Target, addiction module component from Rhodospirillales: MSDVPVPTRQEIVDLLQAVLEGNSSRLAAAEWAAEVQENIESEDPEAVDPEMWHLLRLAASLDVKSGEAYLHSDNDIRDWIEGRK

Starting nanobody, numbered sequentially like the target: QVQLVESGGGLVQAGGSLRLSCAASGNLYSIGVVGWYRQTPGSQRELVATIFLLPGGPAGNTNYVDSVKGRFTISGDNAKNTVYLQMSSLKPEDTAVYYCNLRQYNNDTPGKDNYWGQGTQVTVSS

Computed backbone of the complex, before any changes:
């Protein structure tokens, strides 16, 4: 059993909202998401909710930069929360 | 720095209940995962249950080892900076020292901070 719980879709939404509000950094969110993604892939990737998996992969990319800017803008994050991307 | 203090252990007859508490001396400053672990002499610490925590947010999803599912419940109380393990239908094999662990993902540099409590003894008599 992994010592990091598999999240629900709503928990990733809550995390993304925390990033937008400045209550969590992009680095912390991305590292958590990457660890969870790795754990799911090593145990049972087919058992997870596909919508949660989609958001988890996006969260894992929050700290990635293109040049000096983040690859994903705050508006991209808002779109993810609202289900538009 | 965060310090964790467990309490609520003790001696209980099989079939009984106990509630363990893990009180933190500081607030979450980032995403955290709290886990309860247990250890018997001569063995490694074993994970029992985990809970996902956001600073200022609701307590998140939980996970349990199979041997405690349906009997133990992990929960959080953000107002008290405390995580609980409600143990019910206790069995002699649940006898162990129970430890609370907090891992927090760093906000500004890669990595995690990892905190352990001192442990609380749970003894279940037959």
């Amino acid at each position: 059993m992994s010592d990091v719980p598999v999240p629900t879709r709503q928990e990733i939404v809550d995390l993304l909202q925390a990033v937008l509000e400045g209550n969590s950094s992009r680095l912390a969110a991305a590292e958590w998401a990457a660890e969870v993604q790795e754990n799911i892939e090593s145990e049972d990737p087919e058992a997870v909710d596909p919508e949660m998996w989609h958001l988890l992969r996006l969260a894992a990319s929050l700290d990635v930069k293109s040049g000096e800017a983040y690859l994903h803008s705050d508006n991209d994050i808002r779109d993810w929360i609202e289900g538009r991307k | 720095q965060v310090q964790l203090v467990e309490s609520g252990g003790g001696l209980v007859q099989a079939g009984g209940s106990l509630r363990l508490s893990c009180a933190a001396s500081g607030n979450l400053y980032s995403i955290g995962v709290v886990g309860w672990y247990r250890q018997t002499p001569g063995s490694q610490r074993e994970l029992v249950a985990t809970i996902f925590l956001l600073p200022g947010g609701p307590a998140g999803n939980t996970n349990y080892v199979d041997s405690v599912k349906g009997r133990f419940t992990i929960s959080g109380d953000n107002a008290k900076n405390t995580v609980y393990l409600q143990m019910s239908s206790l069995k002699p094999e649940d006898t162990a020292v129970y430890y609370c662990n907090l891992r927090q993902y760093n906000n500004d540099t890669p990595g995690k901070d990892n905190y352990w409590g001192q442990g609380t003894q749970v003894t279940v008599s037959s």

All structures and binding effects described here come from computer prediction, not laboratory measurement.

## Shortening Ile31

Is predicted binding impaired by I31V+N107D? Yes, it is, and the starting nanobody remains the current lead. In CDR1, Ile31 packs against target Leu15, Ala28, Ala29 and Trp32; the shorter valine misses Ala29. In CDR3, Asp107 retains target Ser25 but loses a hydrogen bond to its backbone. Either loss could contribute.

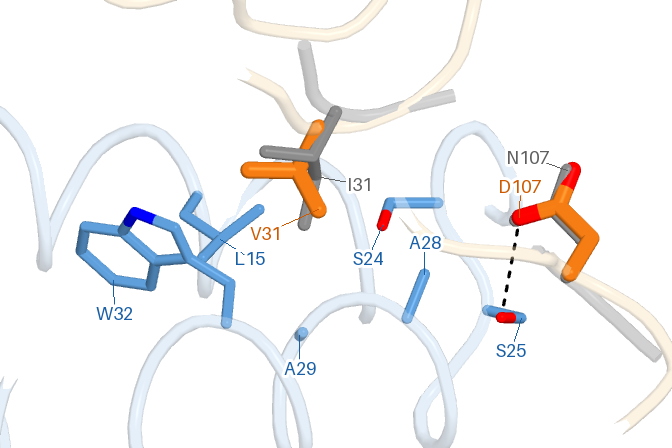
I31V+N107D near target Leu15, Ser25, Ala29 and Trp32, with old side chains gray, new ones orange and target residues blue. These views use one predicted model apiece and draw its polar contacts as dashes; the discussion ignores those that don't recur across predictions.

## Aromatics at the edges

Does S30F+D108Y gain or lose predicted affinity? It loses a great deal. Binder Ser30 and Asp108 only graze target Ala28 and Leu27, respectively. With aromatic rings there, the model cannot place the nanobody reliably, so a light contact need not mean room for bulk.

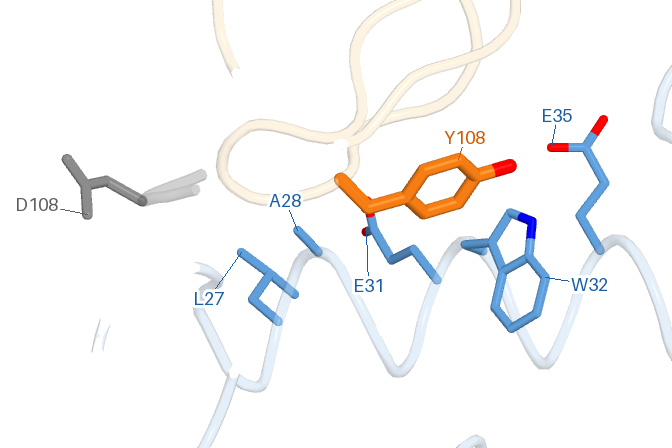
D108Y overlaid on the earlier pose, near target Leu27 and Ala28.

## Arginine in CDR2

Is V34A+G57R+N107D expected to increase affinity? Yes, and this candidate becomes the current lead. Gly57 has no lasting contact, whereas the long, positive Arg57 forms salt bridges with target Asp14 and Glu21. Binder position 34 stays off the interface, and Asp107 holds target Ser25 with fewer hydrogen bonds. Charge pairing is the likeliest benefit, though it is not isolated.

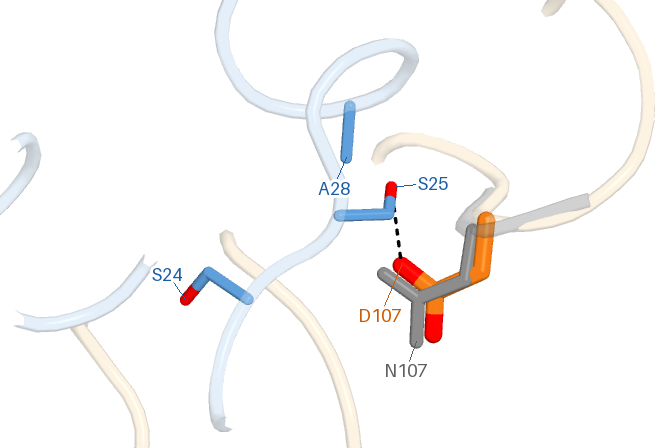
N107D beside target Ser24, Ser25 and Ala28.

## Two phenylalanines

Is Y105F+D108F likely to hurt the interaction? Yes, badly. In CDR3, Phe105 preserves tyrosine's packing on target Ala28, Glu31 and Trp32, but lacks the hydroxyl that hydrogen-bonds to Glu35. Phe108, like aspartate, merely brushes target Leu27. The missing bond may matter, as may replacing Asp108.

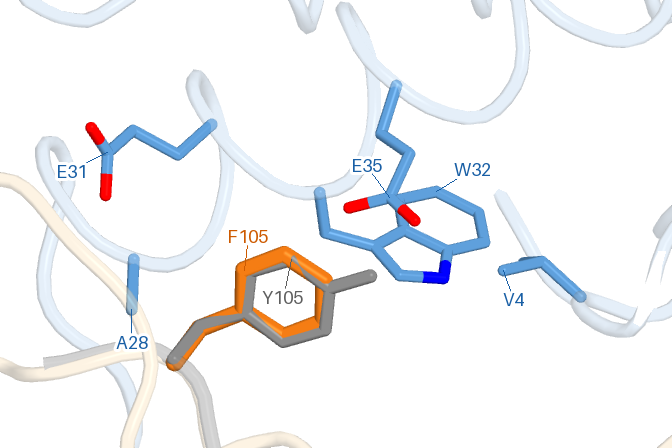
Y105F among target Ala28, Glu31, Trp32 and Glu35.

## Enlarging positions 107 and 108

Does D107E+D108W impair modelled binding? Yes, severely. Glu107 adds hydrogen bonds with target Ser25 but no longer packs against it, and Trp108 hardly reaches target Leu27. Binder Ile31 also loses target Ser24. Extra hydrogen bonds do not guarantee a better design.

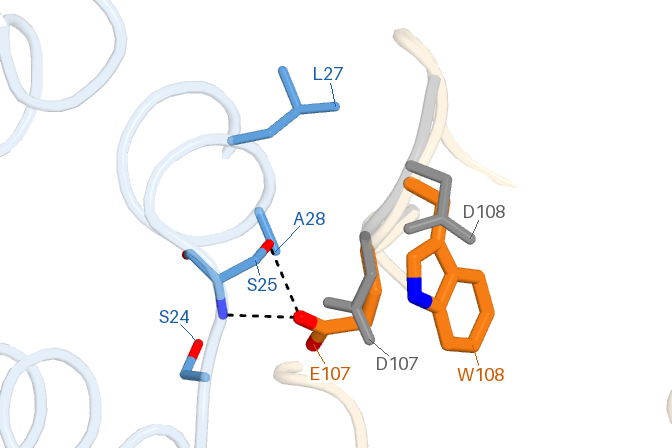
D107E+D108W near target Ser25 and Leu27.

## Tryptophan at position 50

Is affinity predicted to rise or fall with T50W+D107A+D108S? It falls sharply, with no dependable binding arrangement. In CDR2, Thr50 packs on target Asp3 and Pro5 and hydrogen-bonds to the Asp3 backbone. Tryptophan may crowd this stretch, while Ala107 lacks a polar side chain for target Ser25 and Ser108 removes a charge.

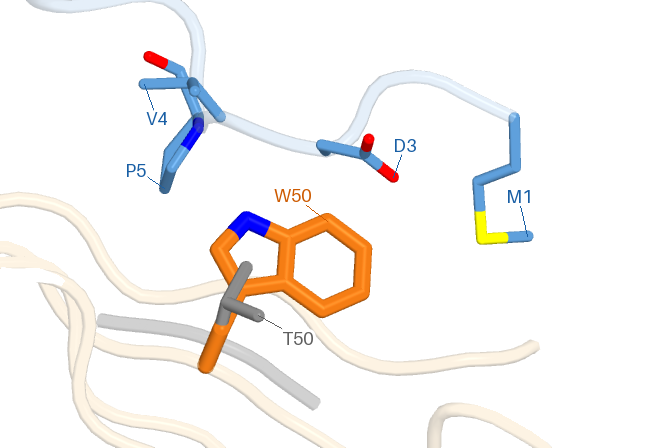
T50W beside target Asp3, Val4 and Pro5.

## Rearranging CDR3 charges

Should we expect higher affinity from Y105D+D108R+G111W? No, far lower, and the placement becomes uncertain. Asp105 replaces a well-packed ring with a negative charge near target Glu31 and Glu35, inviting repulsion. Trp111 could disturb the backbone hydrogen bond from Gly111 to target Glu31, and Arg108 reverses a peripheral charge.

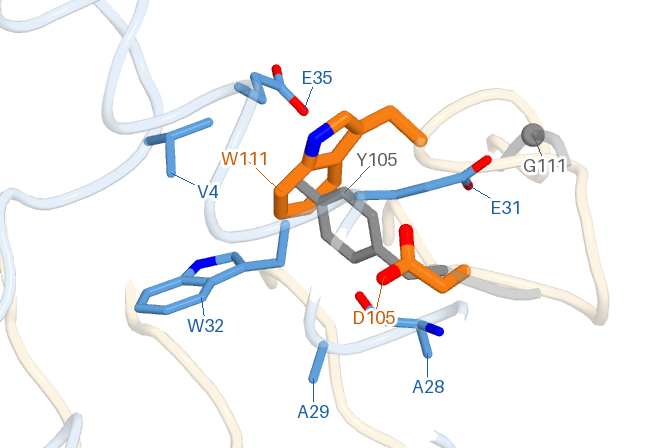
Y105D+G111W superimposed on the earlier pose, near target Glu31, Trp32 and Glu35.

## Val33 and Phe52

Would V33P+F52W be likely to harm the interaction? Yes, greatly; no trustworthy complex emerges. In the current lead, Val33 rests on target Val4 and Pro5, and Phe52 on target Trp32. Proline may distort the CDR1 backbone, and tryptophan may overfill the space where phenylalanine fits.

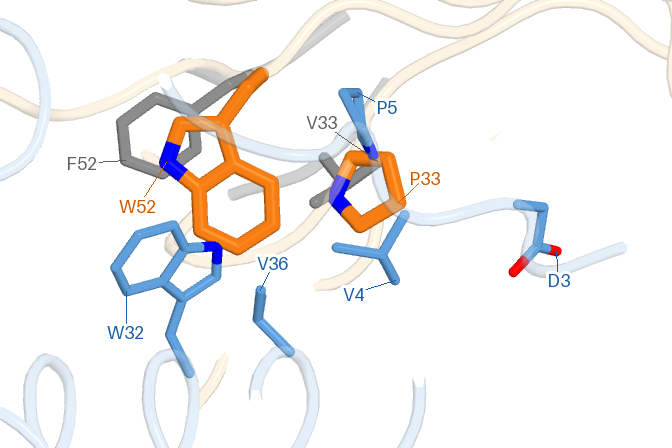
V33P+F52W laid over the earlier pose, near target Val4, Pro5 and Trp32.

## Leucine and lysine in CDR2

Is computed binding weakened by P55L+A59K? Not at all; it is enhanced, giving a new current lead. Pro55 only skims target Ser24, whereas Leu55 packs against target Asn23. Unlike the disengaged Ala59, Lys59 packs on target Asp14 and forms a salt bridge with it. Either contact could explain the gain.

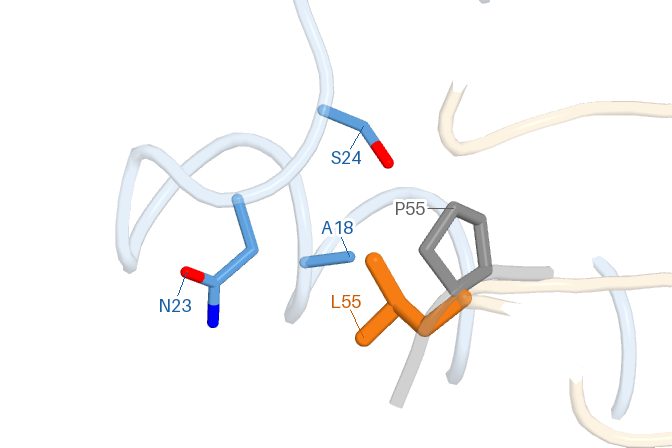
P55L near target Ala18, Asn23 and Ser24.

## Around the target's serines

Does S30H+D107L+P110Y gain or lose modelled affinity? It loses heavily, and its position is unresolved. Binder Ser30 now hydrogen-bonds to target Ser24, Asp107 to Ser25, and Pro110 packs on Leu27. Larger replacements may spoil this close fit, and leucine's side chain cannot hydrogen-bond.

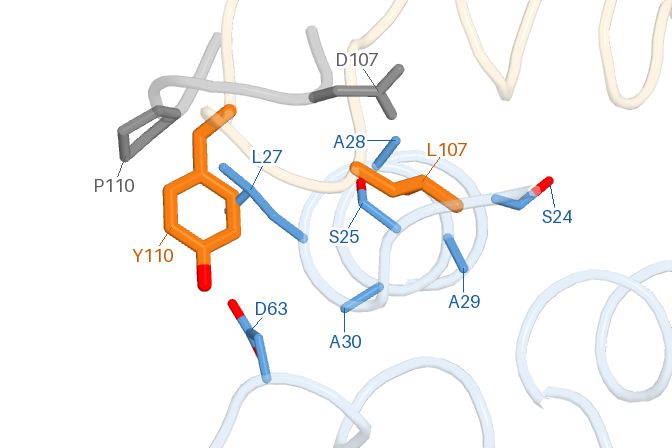
D107L+P110Y overlaid on the earlier pose, near target Ser25 and Leu27.

## Ile31, Val33 and Lys112

Is I31V+V33P+K112R expected to raise affinity? No, a steep drop is expected, without a convincing complex. Valine trims the well-packed Ile31, and proline again constrains CDR1. Arginine retains the charge that pairs Lys112 with target Glu35, making the CDR1 mutations more plausible causes, though none is tested alone.

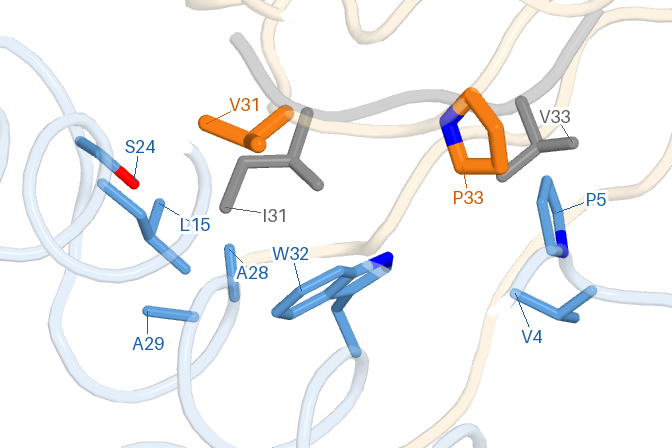
I31V+V33P among target Val4, Pro5, Leu15 and Trp32.

## The middle of CDR3

Is N106D+D108R+T109P likely to damage the interaction? Yes, considerably. The original residues make only glancing contacts around target Leu27. Yet after mutation, binder Asp107 loses its hydrogen bond to target Ser25, and Gly111 its bond to Glu31. These peripheral positions may hold the loop in shape for their neighbours.

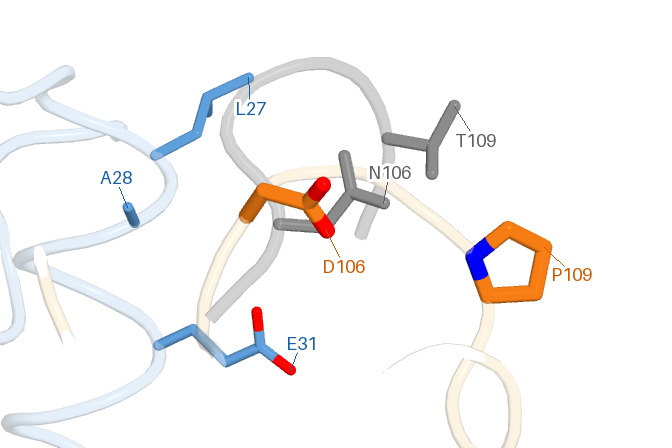
N106D+T109P near target Leu27, Ala28 and Glu31.

## Glutamate at position 105

Does Y105E+D107H+T109I impair predicted binding? Yes, drastically, leaving the binding mode undetermined. Glutamate removes the ring that packs on target Trp32 and brings like charge toward Glu31 and Glu35. His107 may fit target Ser25 poorly, while Ile109 alters a marginal contact with Leu27.

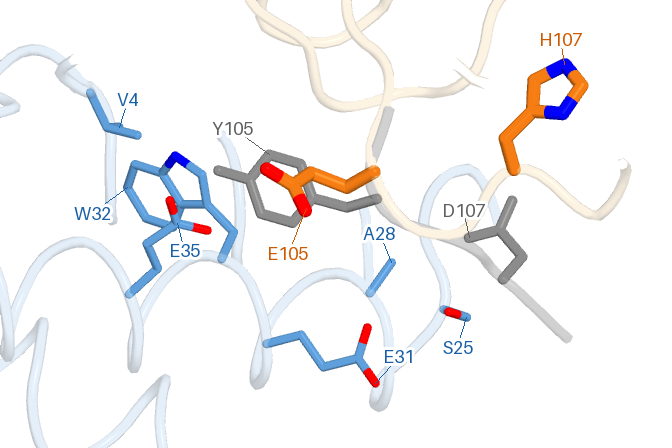
Y105E+D107H near target Ser25, Glu31, Trp32 and Glu35.

## Ile31, Pro110 and Gly111

Does predicted affinity go up or down with I31M+P110I+G111D? It goes down. Met31 keeps all of isoleucine's partners, but Ile110 loosens the packing on target Leu27, and Asp111 loses glycine's backbone hydrogen bond to target Glu31. That points toward CDR3, perhaps through altered loop shape or charge repulsion.

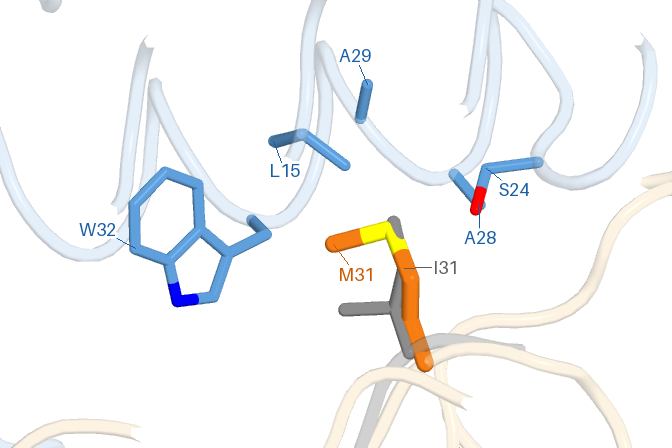
I31M among target Leu15, Ser24, Ala28, Ala29 and Trp32.

## Exchanging small side chains

Can we expect S30A+V33N+D108S to increase affinity? No, a large decrease is expected. Ala30 still packs on target Ser24 but loses serine's hydrogen bond. Asn33 puts a polar group against hydrophobic target Val4, and binder Thr50 loses its bond to the Asp3 backbone. Ser108 stays marginal, so its role is unclear.

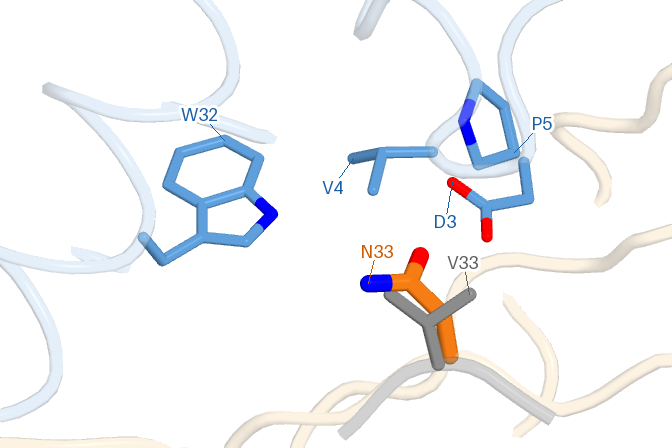
V33N beside target Asp3, Val4, Pro5 and Trp32.

## Leu55 and Tyr105

Is L55F+Y105L likely to hurt the interaction? Yes, very much, and the model settles on no clear complex. Leu105 offers neither tyrosine's flat ring for target Trp32 nor its hydroxyl for Glu35. Phe55 may also be too bulky where leucine meets target Asn23.

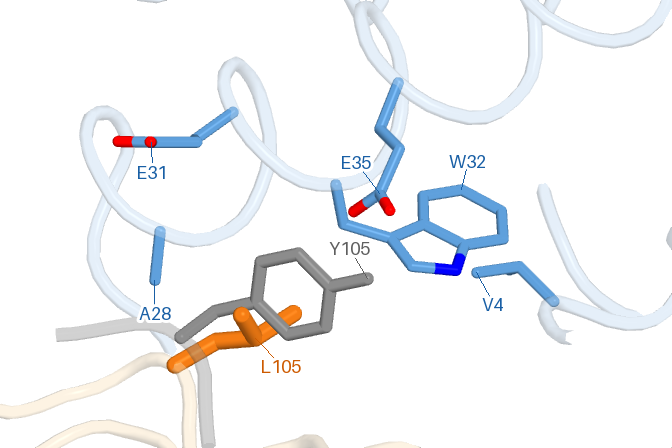
Y105L superimposed on the earlier pose, near target Ala28, Glu31, Trp32 and Glu35.

## Positions 32, 53 and 59

Is modelled binding impaired by G32N+L53G+K59A? No, it improves, and this candidate becomes the current lead. Binder positions 32 and 53 have no stable target contact before or after, and Ala59 gives up the salt bridge to target Asp14. The contacts do not explain the gain; altered loop conformations might.

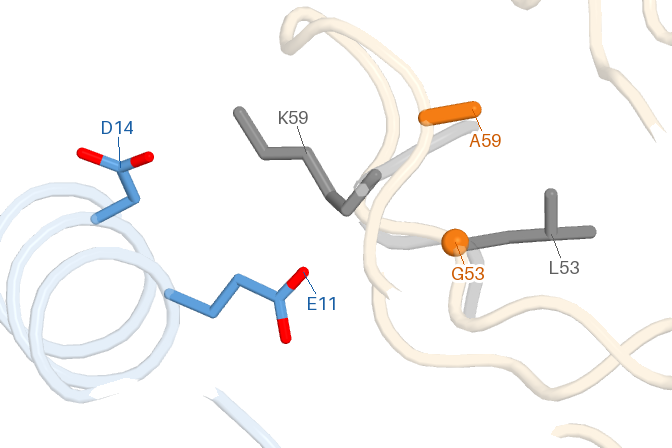
K59A+L53G near target Glu11 and Asp14.

## What the predictions favor

This last candidate is the best overall, predicted to bind far better than the start through a confidently modelled interface. It carries G32N+V34A+L53G+P55L+G57R+N107D, with position 59 back to alanine.

Final sequence: QVQLVESGGGLVQAGGSLRLSCAASGNLYSINVAGWYRQTPGSQRELVATIFGLLGRPAGNTNYVDSVKGRFTISGDNAKNTVYLQMSSLKPEDTAVYYCNLRQYNDDTPGKDNYWGQGTQVTVSS

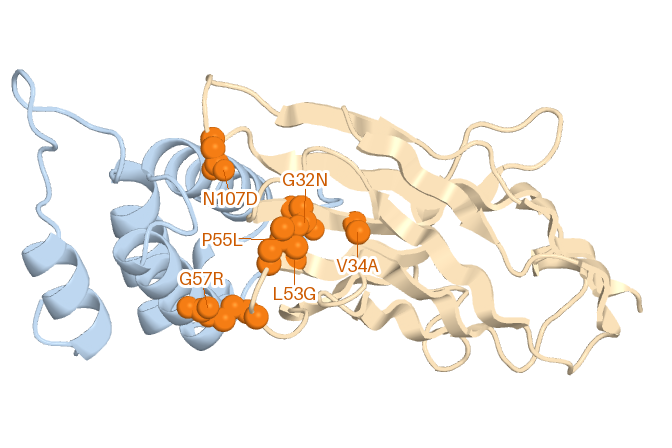
The final complex, target pale blue and binder pale orange, with side chains that differ from the start as orange spheres.

The predictions favor hydrophobic side chains against the target's helices: binder Ile31 on Leu15, Ala28, Ala29 and Trp32, Phe52 on Trp32, and Leu54 on Leu15 and Ala18. Binder Tyr105 supplies both a ring for target Trp32 and a hydroxyl for Glu35.

Positive charges suit the target's acidic residues, with binder Arg57, Arg103 and Lys112 meeting Glu21, Asp3 and Glu35, respectively, although Lys59 is dispensable. Small polar residues, binder Ser30 and Asp107, suit the target loop from Asn23 to Ser25. The target's N-terminal stretch takes packing from binder Val33 and Thr50, and hydrogen bonds from Tyr37, Thr50, Asn61 and Asn63.

Since the mutations come in groups, individual blame remains an inference. Still, the predictions argue against replacing binder Tyr105, Asp108 or Gly111, shortening Ile31, putting proline or asparagine at 33, or adding bulk at 30, 50, 52 and 107.